Mutational analysis of a minibinder against dihydrofolate reductase

The target is dihydrofolate reductase from Pseudomonadota.

Target sequence: MTTSSGQLTLIVATDLNNGIGINNTLPWRLPEDLAHFKRTTSGHAILMGRKTFDSIGRPLPNRRNIVITRNAGWQHDGVETAGSLQEAAALCAGAPAFIIGGAQIYAEALPLADRLIITRIAQTFDCDAFFPALDQQVWQETAREEHHSETSGLDYAFVTYERR

Starting binder sequence: MEFSPEVFRNREEFREYLREVAREYYRENKGEGYVSFEDLMEDVWLDFIARHGYIFPFGNRRGEEFLEILKSVVEEFLSE

This is the structural model for those sequences.
Amino acid sequence: MTTSSGQLTLIVATDLNNGIGINNTLPWRLPEDLAHFKRTTSGHAILMGRKTFDSIGRPLPNRRNIVITRNAGWQHDGVETAGSLQEAAALCAGAPAFIIGGAQIYAEALPLADRLIITRIAQTFDCDAFFPALDQQVWQETAREEHHSETSGLDYAFVTYERR
Amino acid sequence: MEFSPEVFRNREEFREYLREVAREYYRENKGEGYVSFEDLMEDVWLDFIARHGYIFPFGNRRGEEFLEILKSVVEEFLSE
């Protein structure tokens, strides 16, 4: 297998129980996190499952959009497709790539990732989709920025993890 | 407050909602410098899908109408 070679980062926002969504929406409104997501991923490849793409509804601008699906017939203007996570990573050819969801893709990507950028929201919400629990022997917290959102009233942190 | 296309009574109400969201992001970004068409389009789009979820399957006529309305609103702000 040819090495994908680029840095593979998972980017996600979670509640206190690793919840990431409900009914294909976010149970919170946190504009600061949307801005952080846009700032972090702009100019780079974003890799996602088909359900996540369907939730967004169109390719995100200023980014290379790659959808992972086993449906060889699926296609969308402005989107590249890959049959597997490994194939999607290989398409990035040494450039940084960000996994943006959903839950199944995060679970598949976690063993392969170099870095995690997780927004930790200090509250519990009703969720039906979750981010995998982290093995602390594998993942080391290397940065943390604590914040409070005046707009939403939420406490949150941007946390970076790197593979030990 | 949650919004969906089914909640809006008509196109003008929907357009006004998008104007208010666009105005908020335009005000926030203008203080930091130039606000581009693409920046404002993305800000409003991401805010909308985060709040309302995926309501417009790709290729759906109502999704196309949303994009047309959004483009019109953003062009108005950038033409001022």

All structures and binding effects described here are model predictions, and experiments might show something different.

The first variant combines L46F and Y54K, and its predicted affinity is lower than that of the starting design. In the starting binder, Leu46 on helix 2 lies against target Leu60, and loop residue Tyr54 against target Ile56 and Gly57. The variant has no reliable placement on the target, so neither new side chain can be assessed.

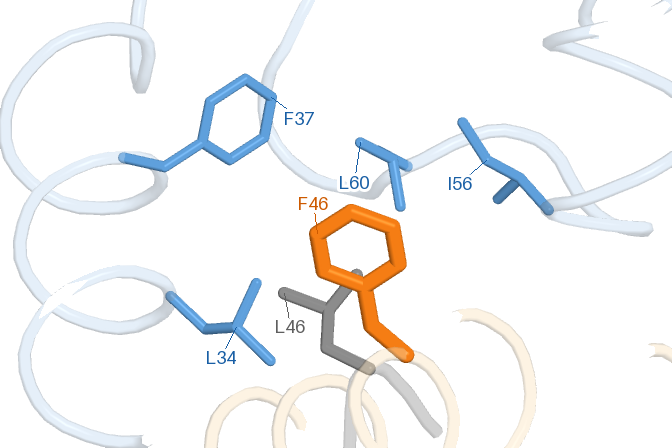
L46F near target Leu34, Phe37, Ile56 and Leu60, with the old side chain gray, the new one orange and target residues blue. Only one of the repeated predictions is pictured each time, with dashes for its possible hydrogen bonds; the text follows the consensus of the predictions, so the two can differ.

With D43Q and L46V, both on helix 2, the modelled interaction gets much weaker. Neutral glutamine cannot keep the salt bridge from binder Asp43 to target Lys38, and valine has less reach than the leucine that meets target Leu60. Either could matter, but the binding mode is too uncertain to tell.

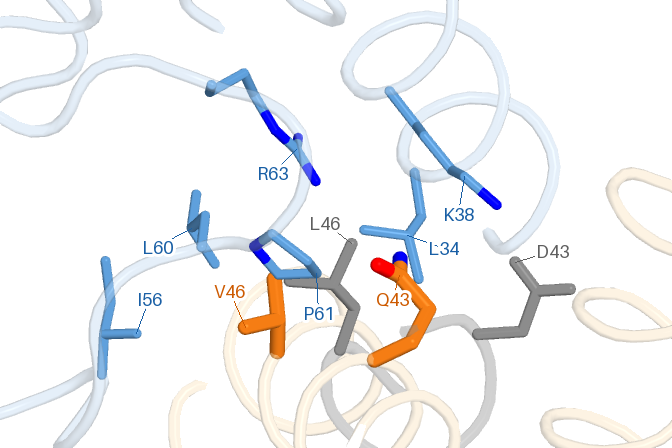
L46V and D43Q near target Leu34, Lys38, Ile56 and Leu60.

Pairing Y25D with L46F is computed to be unfavorable, again without a dependable pose. Binder Tyr25, on helix 1, only grazes target Arg29 and Pro31 in the starting design. Both variants containing Phe46 fall behind, which hints that a rigid ring fits poorly there, although it is never tested alone.

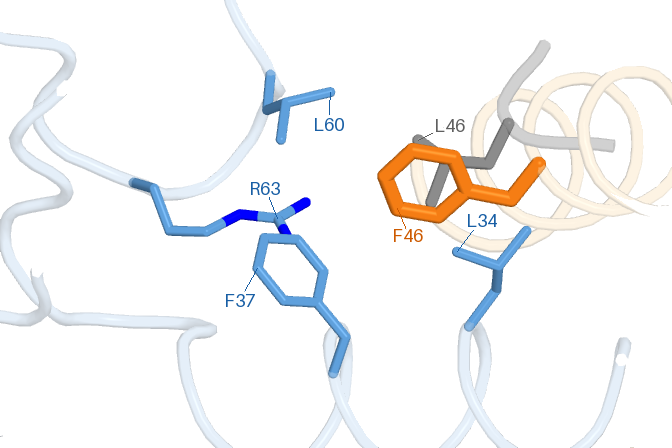
L46F beside target Leu34, Phe37, Leu60 and Arg63.

The variant carrying D47S and G53S is expected to be a much weaker binder. It removes the helix 2 carboxylate that pairs with target Arg29 and adds a side chain to a binder loop that just brushes target Asn24 and Thr25. Losing the salt bridge is a plausible cause, though no well-defined complex is available to confirm it.

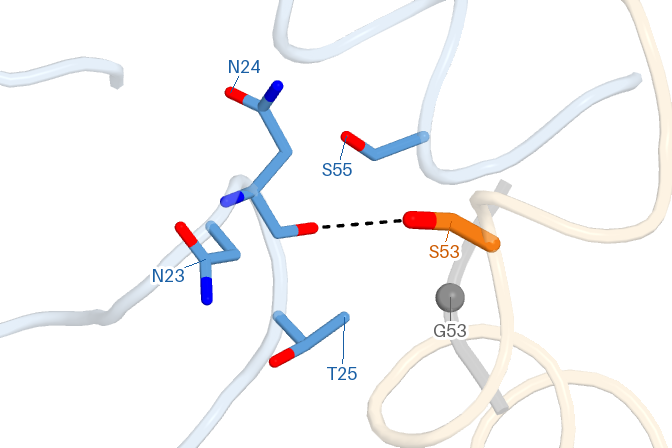
G53S near target Asn23, Asn24, Thr25 and Ser55.

A50I with Y54W leaves predicted affinity about the same. Binder Ala50, on helix 2, touches target Leu26 and Leu34; isoleucine keeps only Leu26, with which it also forms a backbone hydrogen bond. Binder Trp54 gives up the tyrosine's contacts with target Ile56 and Gly57 and hardly reaches Ser55. The added bulk brings no net benefit, and the starting design is retained.

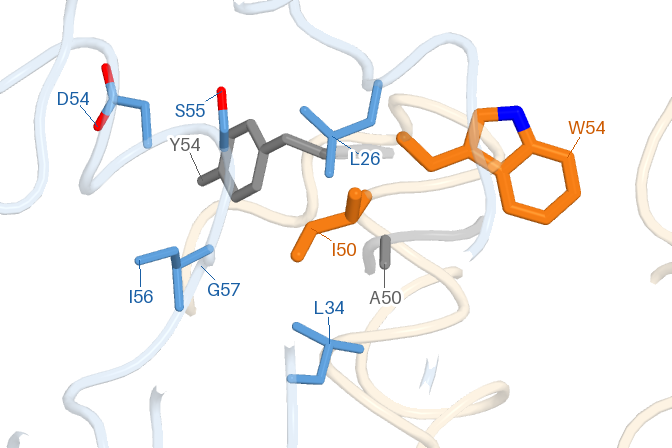
Y54W and A50I with target Leu26, Leu34, Ser55, Ile56 and Gly57.

For I49A together with G53S, predicted affinity is higher. Binder Ala49, on helix 2, still touches target Ile56, while binder Ser53 hydrogen-bonds to the backbone of target Asn24 and rests against Ser55. Binder Leu46 also gains target Phe37 and Ile56, perhaps because the smaller residue at 49 lets the helix settle closer. Serine is evidently tolerated at 53, which points to D47S in the earlier setback. This becomes the best design so far.

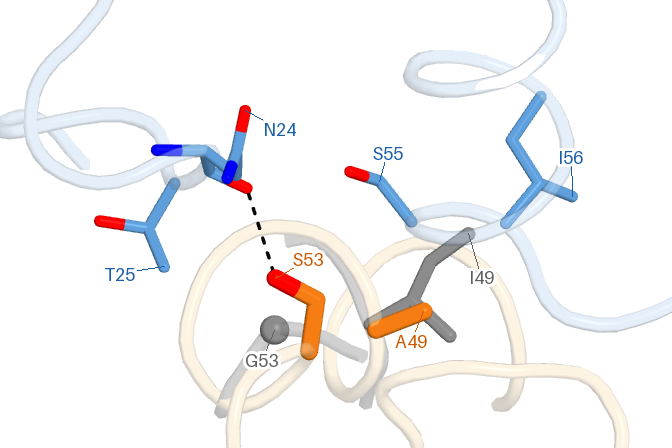
G53S and I49A with target Asn24, Thr25, Ser55 and Ile56.

Adding E24D and F58M is computed to be favorable. On binder helix 1, Asp24 preserves the glutamate's salt bridge to target Arg29 with a shorter side chain. In the binder loop, Phe58 lay against target Trp74, whereas the more flexible Met58 meets Gly57 and His76. The contacts do not show which change is responsible, and both are carried forward.

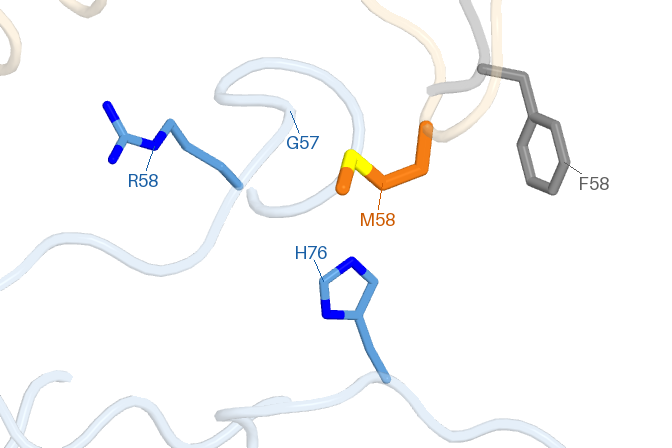
F58M near target Gly57, Arg58 and His76, with the old binder laid onto the new pose.

D47Y and A49N, both on helix 2, are expected to hurt considerably. In the best design so far, binder Asp47 forms a salt bridge with target Arg29 and touches Leu34, and binder Ala49 sits against target Ile56. No trustworthy pose emerges, but a second large loss on replacing Asp47 suggests that its charge matters. A polar amide beside Ile56 may add to the cost.

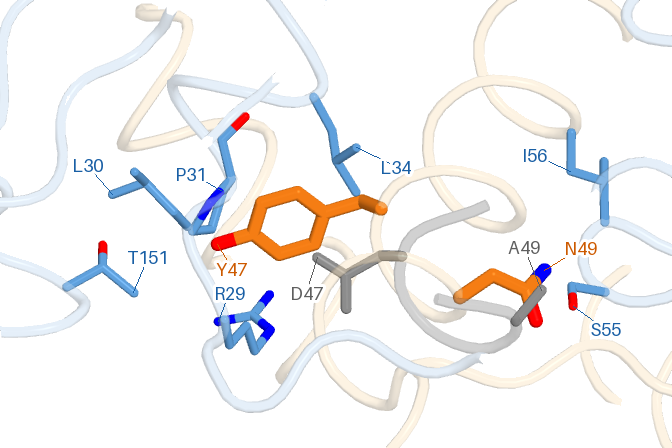
D47Y and A49N near target Arg29, Leu34 and Ile56, with the variant laid onto the earlier design's pose.

D24V with R51L gives a much lower predicted affinity, and the binder adopts a different pose. Binder Val24 lies against target Pro31 and Glu32, with the salt bridge to Arg29 gone. On binder helix 2, position 51 moves from target Arg29 to Leu34 and Phe37. The new nonpolar contacts apparently do not compensate for the lost arrangement around Arg29.

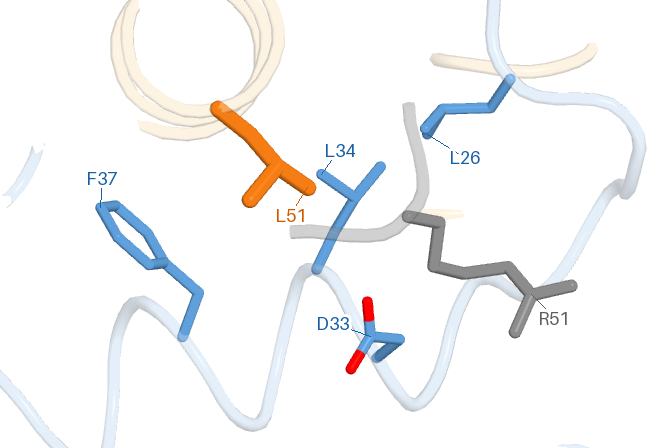
R51L with target Leu26, Asp33, Leu34 and Phe37, the old binder laid onto the new pose.

The modelled interaction gets stronger with the loop mutations Y54N and G59A. Neither binder position has a consistent target contact in the best design so far, but Asn54 now rests on target Thr25 and Ala59 on target Gly57. Alanine may also stiffen the loop. The gain comes even though binder Trp45 leaves target Gly57, Asp47 leaves target Leu34, and Ser53 loses its hydrogen bond. Both mutations are kept.

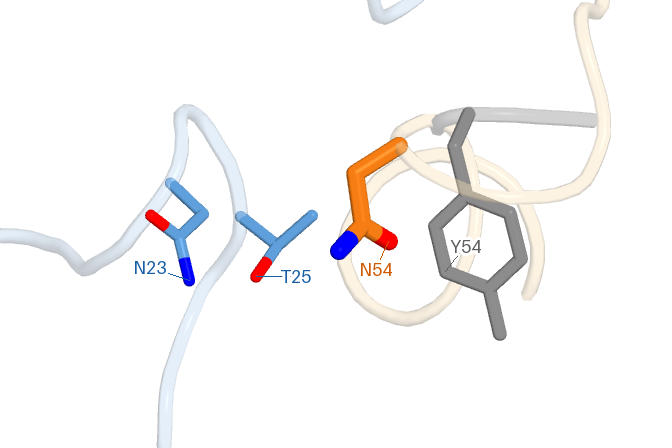
Y54N beside target Asn23 and Thr25.

E28I and L46M yield what is expected to be a stronger binder. Binder Glu28, on helix 1, lay against target Ala35 and the like-charged Glu32; isoleucine removes that likely repulsion and contacts Pro31 and Glu32. Binder Met46 trades target Leu34 and Phe37 for Leu60 while keeping Ile56, and its unbranched chain may adapt well to this hydrophobic patch. Binder Tyr25 shifts from target Leu34 to Ala35, Tyr34 gains target Arg39, and Ala49 loses target Ile56. This is now the best design so far.

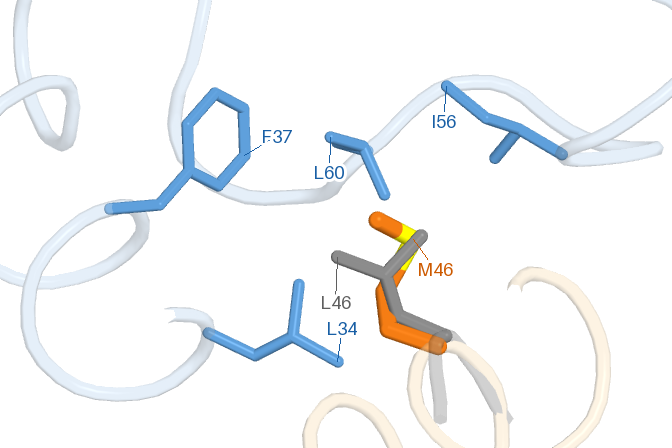
L46M among target Leu34, Phe37, Ile56 and Leu60.

Predicted affinity is lower with I28R and Y34Q. Binder Arg28 keeps the contact with target Pro31, forms a salt bridge with Glu32 and hydrogen-bonds to Thr151, but it also comes close to the positive Arg29. In the binder loop, Gln34 loses the tyrosine's contact with target Arg39, and binder Tyr25 leaves target Ala35. Repulsion and lost packing may outweigh the new polar bonds.

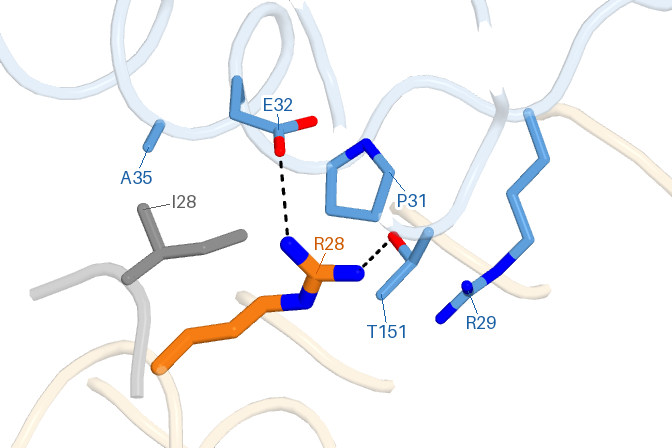
I28R with target Arg29, Pro31, Glu32 and Thr151.

D24S combined with E42P is computed to be strongly unfavorable. Binder Ser24 touches target Pro31 in place of Thr151 and offers Arg29 only a hydrogen bond instead of a salt bridge. Binder Pro42 keeps target Pro61 but loses the glutamate's salt bridge to Arg63 and its contact with Lys38, and proline may distort helix 2. Binder Asp39 also loses its salt bridge to target Lys38, so several charge pairs disappear together.

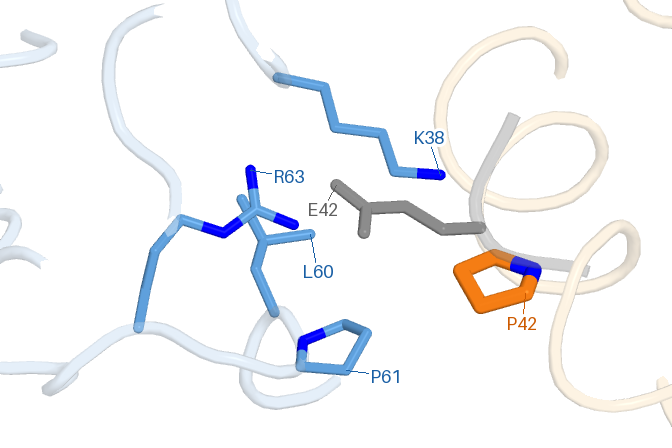
E42P near target Lys38, Leu60, Pro61 and Arg63.

With D43Y and M58R, the modelled interaction gets weaker. Binder Tyr43 lies against target Ala35 and Lys38 but forfeits the salt bridge to the lysine. Binder Arg58 hydrogen-bonds to the backbone of target Asp54 and touches Gly57, where methionine was by now making only glancing contact. That gain seems insufficient to offset the missing charge pair and the lost contacts of binder Tyr25 and Tyr34 with target Ala35 and Arg39.

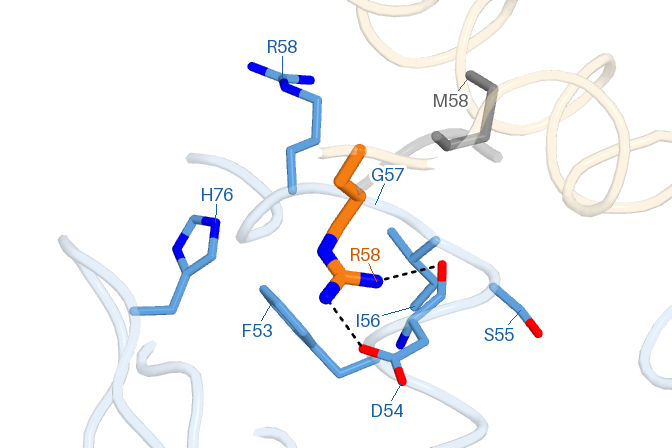
M58R near target Asp54, Ser55, Ile56 and Gly57.

V35A with R51L is computed to be roughly neutral and is not adopted. Binder loop position 35 has no lasting target contact in either form. Binder Arg51 hydrogen-bonds to the backbone of target Leu26 and Pro27 and lies along Trp28 and Arg29; leucine keeps only Arg29. Those hydrogen bonds thus appear dispensable, and D24V becomes the likelier cause of the earlier large loss involving R51L, although the background differs.

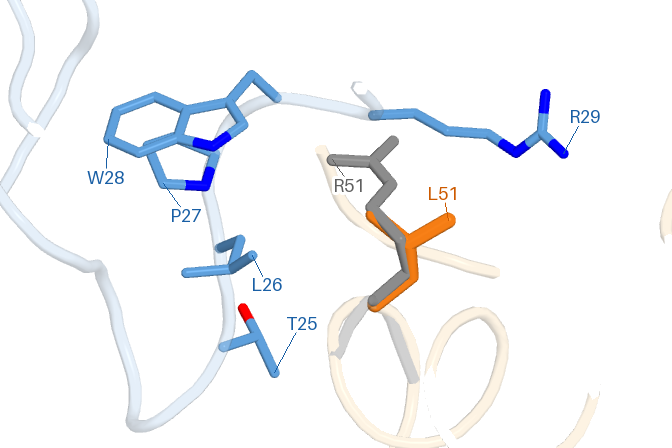
R51L alongside target Leu26, Pro27, Trp28 and Arg29.

The variant with V21W and D39P is expected to be a far weaker binder. On binder helix 1, Trp21 turns a marginal contact with target Arg29 into packing and a backbone hydrogen bond, and nearby residues gain target Pro31 and Thr151. On helix 2, however, Pro39 loses the salt bridge to target Lys38, and Glu42 also leaves that lysine. Binder Tyr25 and Tyr34 lose target Ala35 and Arg39, respectively. Disruption around Lys38 is a plausible explanation.

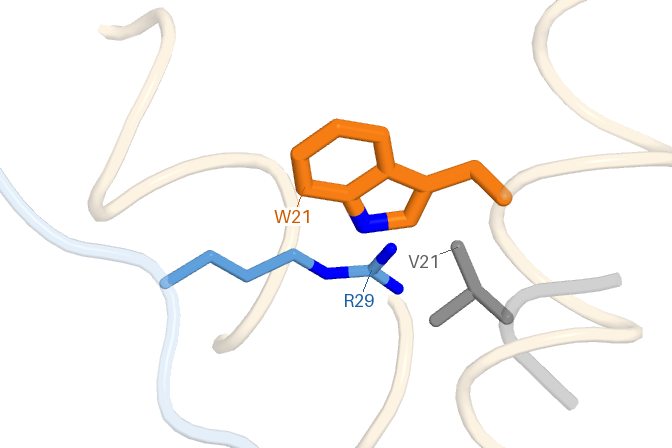
V21W next to target Arg29.

Y25F and R51D together are expected to hurt. Binder Phe25 retains target Pro31 and Ala35 and adds Leu34. Binder Asp51 loses the arginine's backbone hydrogen bonds and only skims target Thr25 and Arg29, forming no salt bridge, while binder Ser53 leaves target Ser55. Since leucine was tolerated at 51, aspartate may be too short and polar to lie along Arg29.

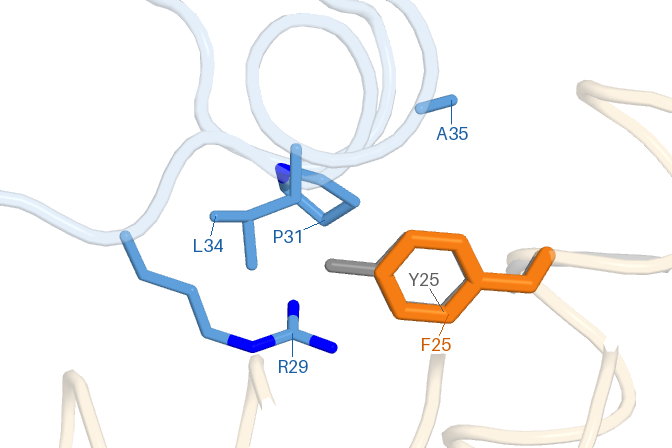
Y25F with target Arg29, Pro31, Leu34 and Ala35.

The best design overall carries E24D, E28I, L46M, I49A, G53S, Y54N, F58M and G59A. Its predicted affinity is much higher than that of the starting design, and its interface is modelled with confidence.

Final binder sequence: MEFSPEVFRNREEFREYLREVARDYYRINKGEGYVSFEDLMEDVWMDFAARHSNIFPMANRRGEEFLEILKSVVEEFLSE

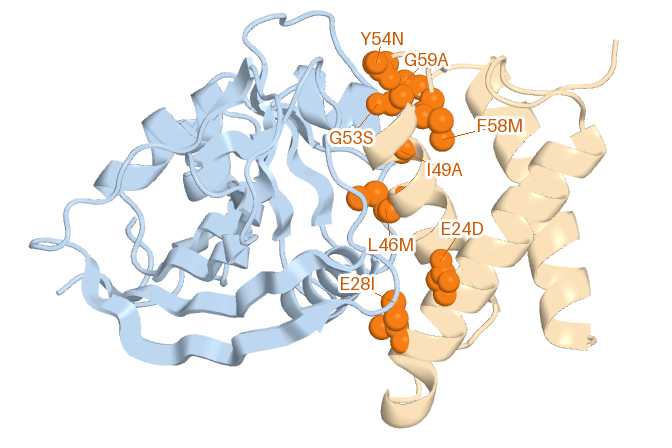
The final complex, with the target pale blue, the binder pale orange and side chains that differ from the start as orange spheres.

Because the mutations come in pairs, preferences at single positions remain inferences. The predictions favor a binder that meets the target's basic residues with carboxylates: Asp24 and Asp47 for target Arg29, Asp39 and Asp43 for Lys38, and Glu42 for Arg63. Every variant that removes one of these charges has lower predicted affinity.

They also favor a flexible hydrophobic residue such as binder Met46 against target Ile56 and Leu60, with Trp45 along target Ile56 to Arg58 and a small residue at 49. Binder Ala50 meets target Leu26, and position 51 suits arginine or leucine beside target Arg29. Near target Pro31, the preferred binder residues are an aromatic at 25 and an uncharged isoleucine at 28, with Tyr34 reaching target Arg39. Compact residues at binder 53, 54 and 59 suit the surface at target Ser55, Thr25 and Gly57. The predictions argue against proline in helix 2, phenylalanine or valine at 46, either charge at 28, and aspartate at 51.